# Substitutions in a minibinder against monotreme interleukin-1

The starting design was a 65-residue minibinder that lay against interleukin-1 from Monotremata through two helices. Structures and binding outcomes throughout were computed, and none was measured.

Target sequence: MCSLPLARYYIIKNAEQKALYLRNDQLLAGDPGTENGSPERVCVLPNRALDPSKFPIIIGIQGGSRCLACAETGEEPKLQLEDVTIEDLYKGGERATRFTFYRSSCGDAFRLEAAARPGWFLCTPPEPWQPLALSSEAGASTRTQFYFELSR

Starting design: VSEEFLQDFDFWIKMNAEILKSFIKREAREARESGGGSAGEFKRKIREALEEEAEEMLEEFEAQQ

The two are predicted to dock like this:
Amino acid sequence: MCSLPLARYYIIKNAEQKALYLRNDQLLAGDPGTENGSPERVCVLPNRALDPSKFPIIIGIQGGSRCLACAETGEEPKLQLEDVTIEDLYKGGERATRFTFYRSSCGDAFRLEAAARPGWFLCTPPEPWQPLALSSEAGASTRTQFYFELSR
Amino acid sequence: VSEEFLQDFDFWIKMNAEILKSFIKREAREARESGGGSAGEFKRKIREALEEEAEEMLEEFEAQQ
């Protein structure tokens, strides 16, 4: 039986240099500062059931014990944090599609498109310390632009 | 090495190449705009980014052994 691969860990920041912080069971985008603690280190594994040229990734927090999900809650999808391990999703193939985001280049930044809802991208609201969300206004807004910094 | 290792290795090489390109573009833009970046500092930042990724790849190889 093949061993599981090691995930890669990153600090994700938006175009305004806000990082992600886990507070009250939500990922909030806020300005880094010593009083705010350390940013959440996200862990990443590929979804190998999807087209690799689109860079399909699964994004976990808290060491991969919880993962970002695109949830159908009505007319619009919502971003949720679900208590599933990133390793189980990696093994899950196409069943992990609603936990998968396509990472695409946008200038010198990246965007993260929900694989389960094409046209919907991860975004940070303009107000500080608001939850990471999904937006359908791709292409015209820097609030969907992110940078990855490798973090051991 | 396993087939899964080779598939993941290919994925990470490609993904991290794009991340490195993003980092290089940002560092070059910041150096132009500030007028303060030196070629030595730019080279050091690039070297550090490459070395960190190499260490991650070696760790994954060792974990599969």

On helix 1, binder F11, W12, M15 and I19 covered a largely hydrophobic target surface including Y10, P46, F55, I57 and F110. Salt bridges on either side joined binder D8 to target R48 and binder R29 to target D108. Glutamates on helix 2 paired with target R8 and R152. Each design was made from, and compared with, the baseline, meaning the best design up to that point.

## 1. Position 60

For predicted binding, E to Q at position 60 was beneficial. This helix 2 residue exchanged a salt bridge with target R8 for a hydrogen bond and lost contact with target P5 and L6, while binder E56 gained a bridge to that arginine. Removing a charge may have eased repulsion among neighbouring glutamates. This design became the baseline.

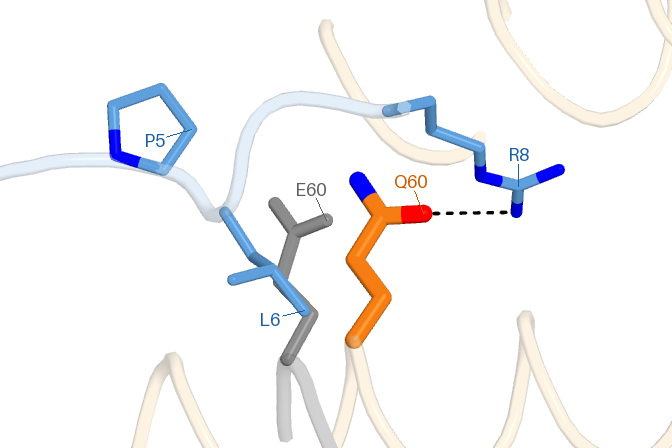
E to Q at position 60 with target P5, L6 and R8, showing the old side chain in gray, the new in orange and target residues in blue. In every panel, a dashed line is a polar contact in that particular model; only those that persist from model to model count as bonds in the text.

## 2. Positions 11 and 26

F to L at position 11, with R to A at 26, appeared to impair predicted binding severely. Binder F11 had rested against target P46, F55 and I57, and binder R26 against target Y147. The variant could not be placed reliably. Leucine may have underfilled the hydrophobic patch, but the substitutions were not separated.

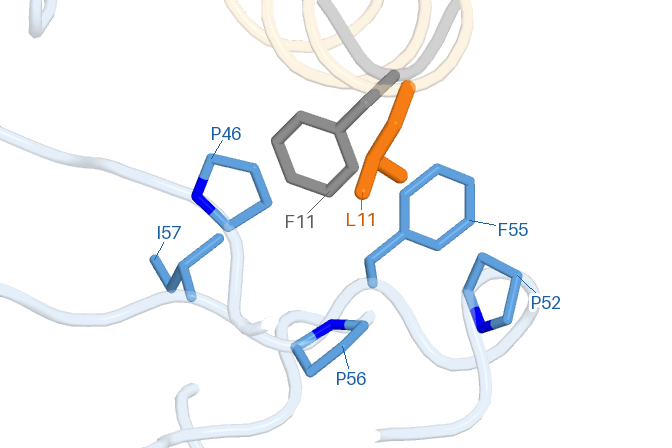
F to L at position 11 with target P46, P52, F55, P56 and I57.

## 3. Position 29

In the model, R to K at position 29 appeared neutral. The salt bridge to target D108 disappeared and lysine found no lasting partner, suggesting that this peripheral pair contributed little.

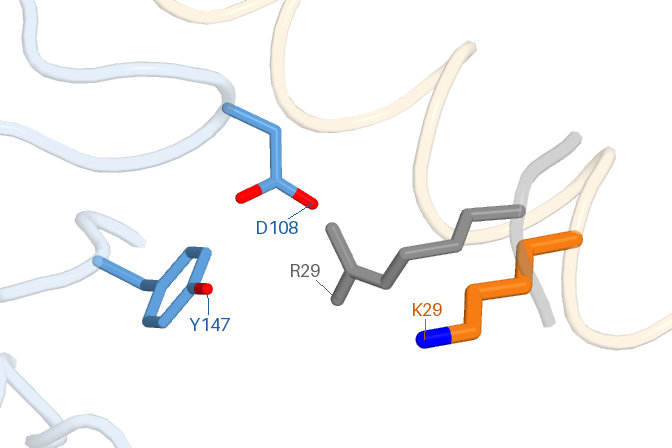
R to K at position 29 with target D108 and Y147.

## 4. Positions 19 and 52

I to E at position 19, with E to A at 52, was predicted to be beneficial. Glutamate kept isoleucine's contacts with target Y10, R103 and F110 and lost target F148, but added a hydrogen bond to the tyrosine and a salt bridge to the arginine. Binder position 52 only grazed the target in either form. The new polar pairing was the likelier explanation, though it was not isolated. Both substitutions entered the baseline.

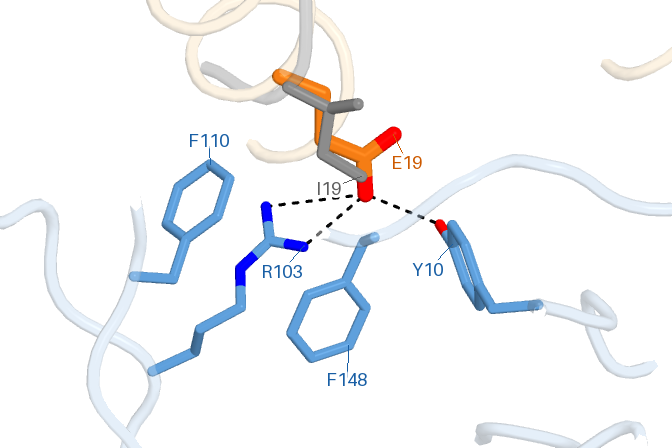
I to E at position 19 with target Y10, R103, F110 and F148.

## 5. Positions 19 and 59

E to Y at position 19, with E to Q at 59, appeared to impair modelled binding. Tyrosine lost the bonds to target Y10 and R103 and made only marginal contact, while glutamine gave up the salt bridge to target R152. Either lost charge could have been responsible.

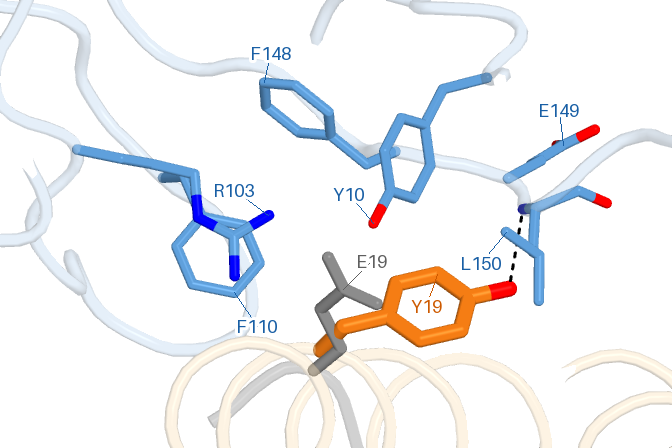
E to Y at position 19 with target Y10, R103, F110, F148, E149 and L150.

## 6. Position 22

In the model, S to W at position 22 compromised binding. Serine had hydrogen-bonded to the backbone of target D108 and touched target F110. Tryptophan bonded to the backbone of target G107 instead and lay against the loop, away from F110, suggesting that it was too bulky for the original niche.

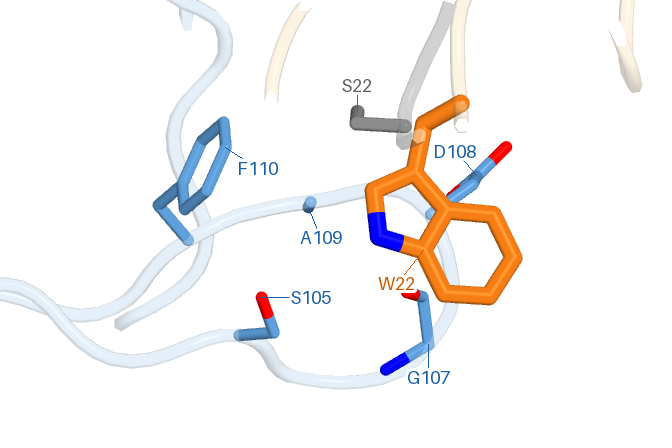
S to W at position 22 with target S105, G107, D108, A109 and F110.

## 7. Position 60

For predicted binding, Q to S at position 60 was inconsequential. In the baseline, glutamine now hydrogen-bonded to the backbone of target L6. Serine simply touched that leucine, and binder W12 picked up a backbone bond to it, perhaps compensating.

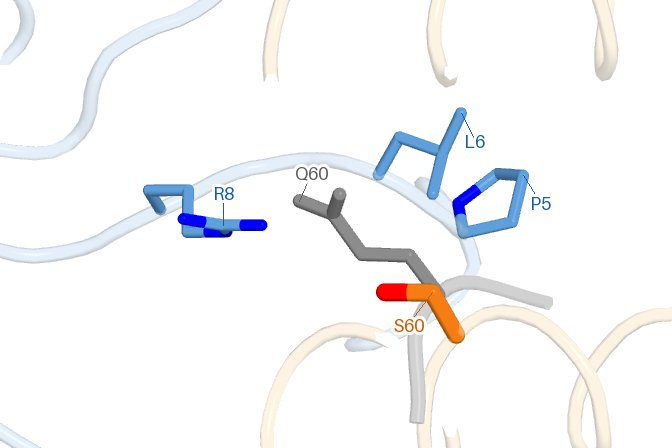
Q to S at position 60 with target P5, L6 and R8.

## 8. Position 14

K to R at position 14 appeared to have no effect on computed binding. Both long, basic side chains lay against target F55, apparently interchangeably.

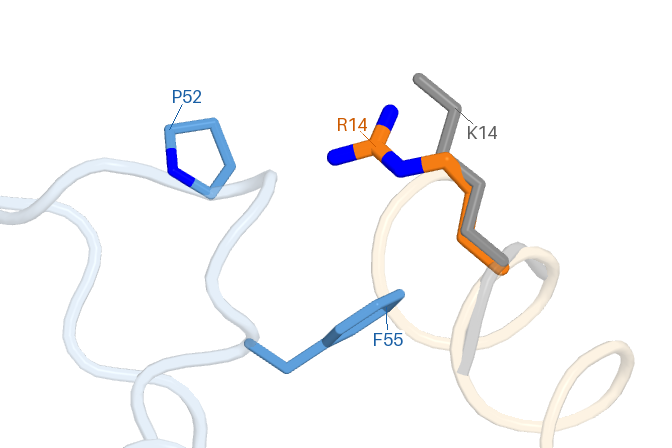
K to R at position 14 with target P52 and F55.

## 9. Positions 12, 22, 23 and 64

Together, W to N at position 12, S to A at 22, F to A at 23 and Q to E at 64 were predicted to be neutral. Asparagine gave up tryptophan's contacts with target V44 and P46 but hydrogen-bonded to the backbone of target L6. Binder A22 lost serine's hydrogen bond yet stayed against target D108 and F110. Binder positions 23 and 64 had little or no contact. Gains and losses may have cancelled.

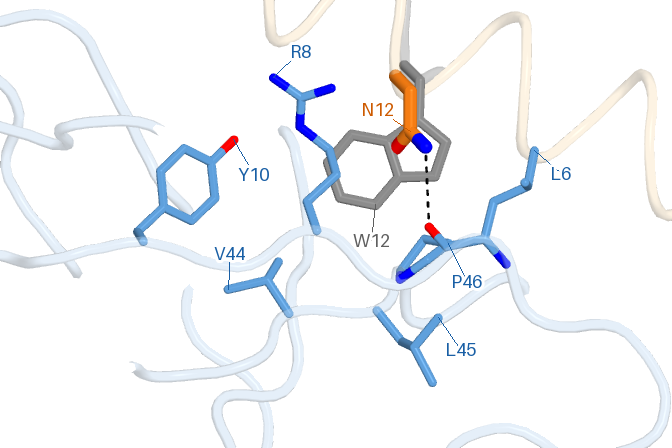
W to N at position 12 with target L6, R8, Y10, V44, L45 and P46.

## 10. Position 64

Q to V at position 64 was inconsequential for modelled binding. Glutamine had brushed target S3, whereas valine rested on target P5. A small hydrophobic contact at the binder's tip seemed to add little.

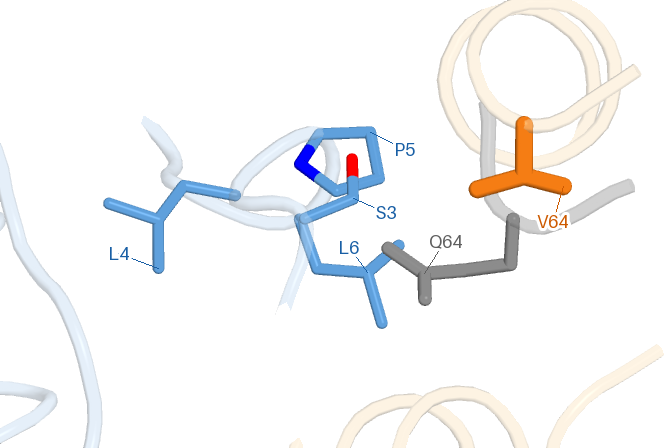
Q to V at position 64 with target S3, L4, P5 and L6.

## 11. Positions 12 and 56

W to Q at position 12, with E to I at 56, appeared to leave predicted binding unchanged. Like asparagine, glutamine traded target V44 and P46 for a backbone bond to target L6. Isoleucine lay against target L150 and R152, where glutamate had touched target R8 and L150. The large ring at binder position 12 again seemed dispensable.

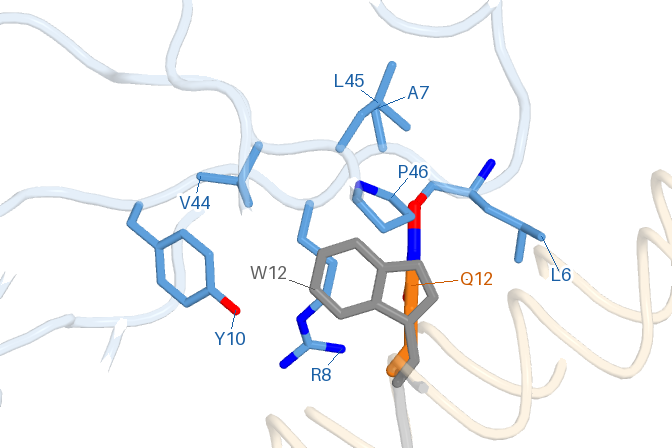
W to Q at position 12 with target L6, A7, R8, Y10, V44, L45 and P46.

## 12. Position 26

In the model, R to W at position 26 appeared neutral. Both residues contacted target D108 and Y147, so the charge seemed unnecessary. This pointed tentatively to binder position 11 as the problem in design 2, although alanine at 26 was never tested alone.

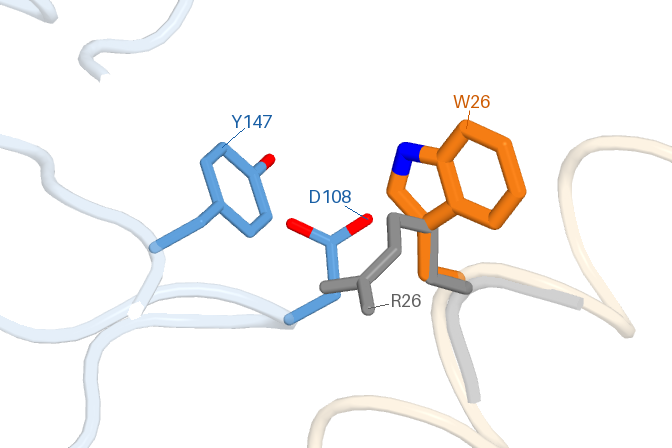
R to W at position 26 with target D108 and Y147.

## 13. Positions 14, 16, 18 and 60

For predicted binding, combining K to R at position 14, N to A at 16, E to K at 18 and Q to M at 60 was beneficial. Binder R14 and K18 preserved contact with target F55, and K18 with target F110, but the hydrogen bond from position 18 to target S105 was lost. Methionine dropped the backbone bond to target L6, and binder position 16 remained marginal. Binder W12 regained contact with target Y10, but the contacts did not clearly explain the improvement. All four substitutions joined the baseline.

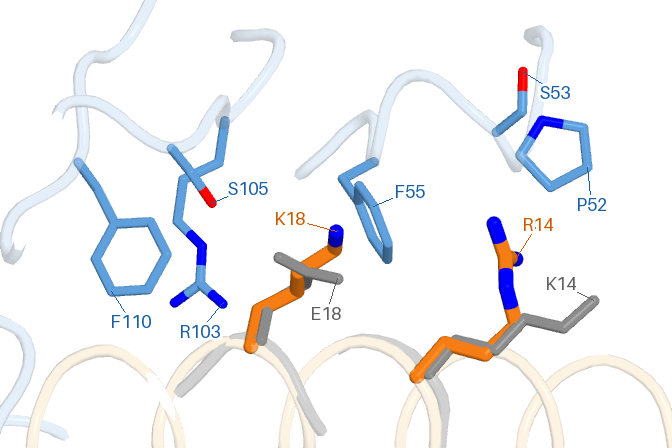
E to K at position 18 and K to R at 14 with target P52, S53, F55, R103, S105 and F110.

## 14. Position 12

W to N at position 12, this time alone, appeared to improve predicted binding. Asparagine relinquished target Y10, V44 and P46, kept target R8 and hydrogen-bonded to the backbone of target L6. Binder F11 gained target P52, while binder E19 gained a salt bridge to target R8 and contact with target F148. The smaller residue may have let helix 1 settle better, a benefit not evident among the different accompanying residues of design 9. The substitution was carried forward.

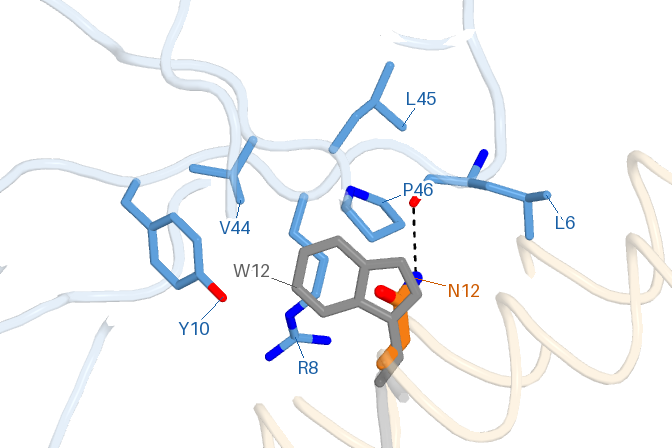
W to N at position 12 with target L6, R8, Y10, V44, L45 and P46.

## 15. Positions 15, 16, 55 and 59

In the model, M to W at position 15, A to Q at 16, E to W at 55 and E to Y at 59 together compromised binding severely. No dependable binding arrangement emerged. Binder M15 had fitted against target F55, I57 and R103, and binder E59 had paired with target R152, whereas binder A16 and E55 had little or no contact. Crowding at position 15 was a plausible but unisolated cause.

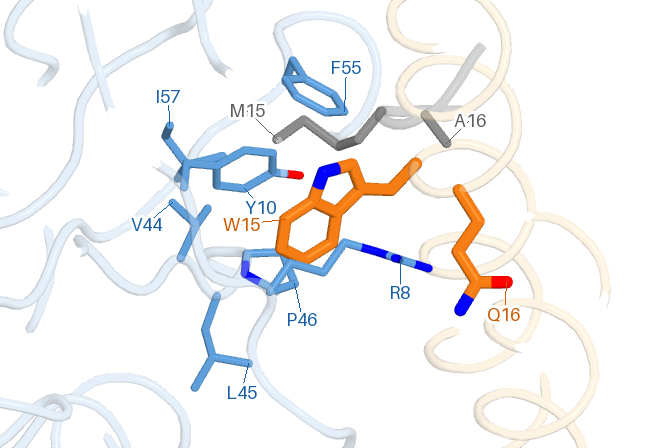
M to W at position 15 and A to Q at 16 with target R8, Y10, V44, L45, P46, F55 and I57.

## 16. Positions 5, 12, 15 and 60

F to L at position 5, N to W at 12, M to E at 15 and M to K at 60 were jointly predicted to be harmful. Leucine loosened contact with target L6, and tryptophan reversed the substitution of design 14. Glutamate formed a salt bridge with target R103 but lost target I57. Lysine bonded to the backbone of target L6 but brought positive charge close to target R8. Poorer hydrophobic coverage and repulsion may both have contributed.

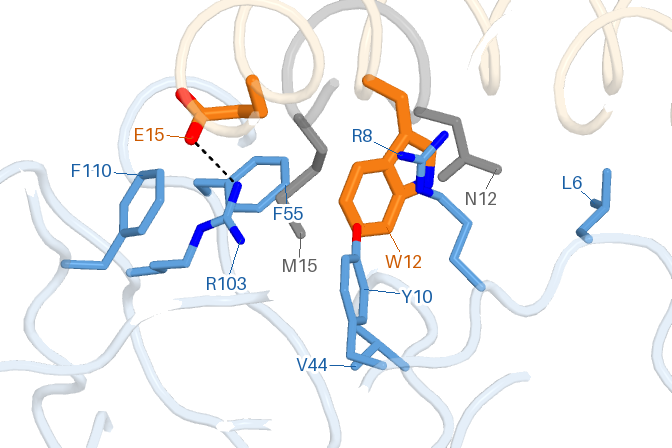
M to E at position 15 and N to W at 12 with target L6, R8, Y10, V44, F55, R103 and F110.

## 17. Positions 22 and 59

S to A at position 22, with E to D at 59, appeared to have no effect on computed binding. Alanine again stayed against target D108 and F110 without serine's hydrogen bond, and aspartate kept the bridge to target R152. Small size at 22 and negative charge at 59 seemed sufficient.

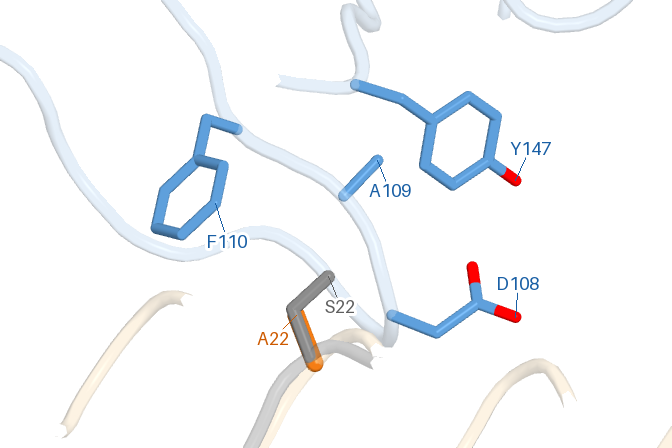
S to A at position 22 with target D108, A109, F110 and Y147.

## 18. Positions 21 and 25

In the model, K to R at position 21, with K to L at 25, boosted binding. Binder K21 had lacked a stable partner, whereas arginine hydrogen-bonded to the backbone of target G107. Leucine made less contact with target D108 than lysine had. The new bond to the loop may have helped, although neither substitution was tested alone. Both were retained.

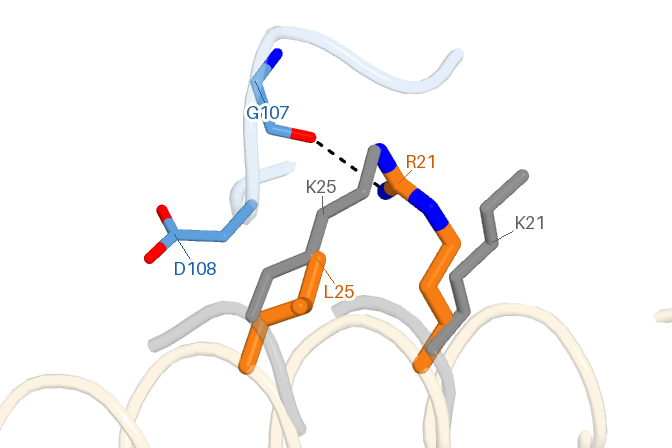
K to L at position 25 and K to R at 21 with target G107 and D108.

## Final design and target preferences

Design 18 was the best overall, with a confidently modelled interface and far better predicted binding than the start.

Final design: VSEEFLQDFDFNIRMAAKELRSFILREAREARESGGGSAGEFKRKIREALEAEAEEMLEMFEAQQ

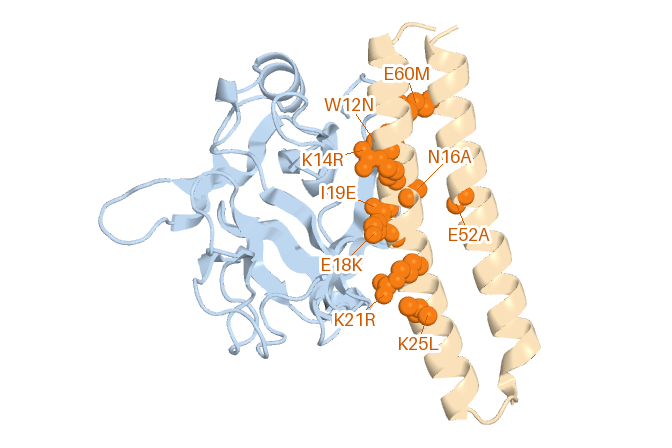
The final complex, with the target in pale blue, the binder in pale orange and side chains differing from the start as orange spheres.

The predictions favored a hydrophobic core of binder F11 and M15 against target F55 and I57, beside an acidic binder E19 engaging target R8, Y10 and R103. They preferred a small polar residue at binder position 12, able to reach the backbone of target L6. At the target G107–D108 loop, they favored a small residue at binder position 22 and probably arginine at 21. Helix 2 did best with an uncharged position 60 and acids facing target R152. Binder D8 remained paired with target R48 and Y90 but was never varied, while binder positions 14, 26, 29 and 64 tolerated change.

The clearest feature to avoid was bulk at binder position 22. On weaker evidence from combined substitutions, the predictions also disfavored shrinking binder F11, placing tryptophan or glutamate at 15, removing the charges at 19 and 59, and putting lysine near target R8.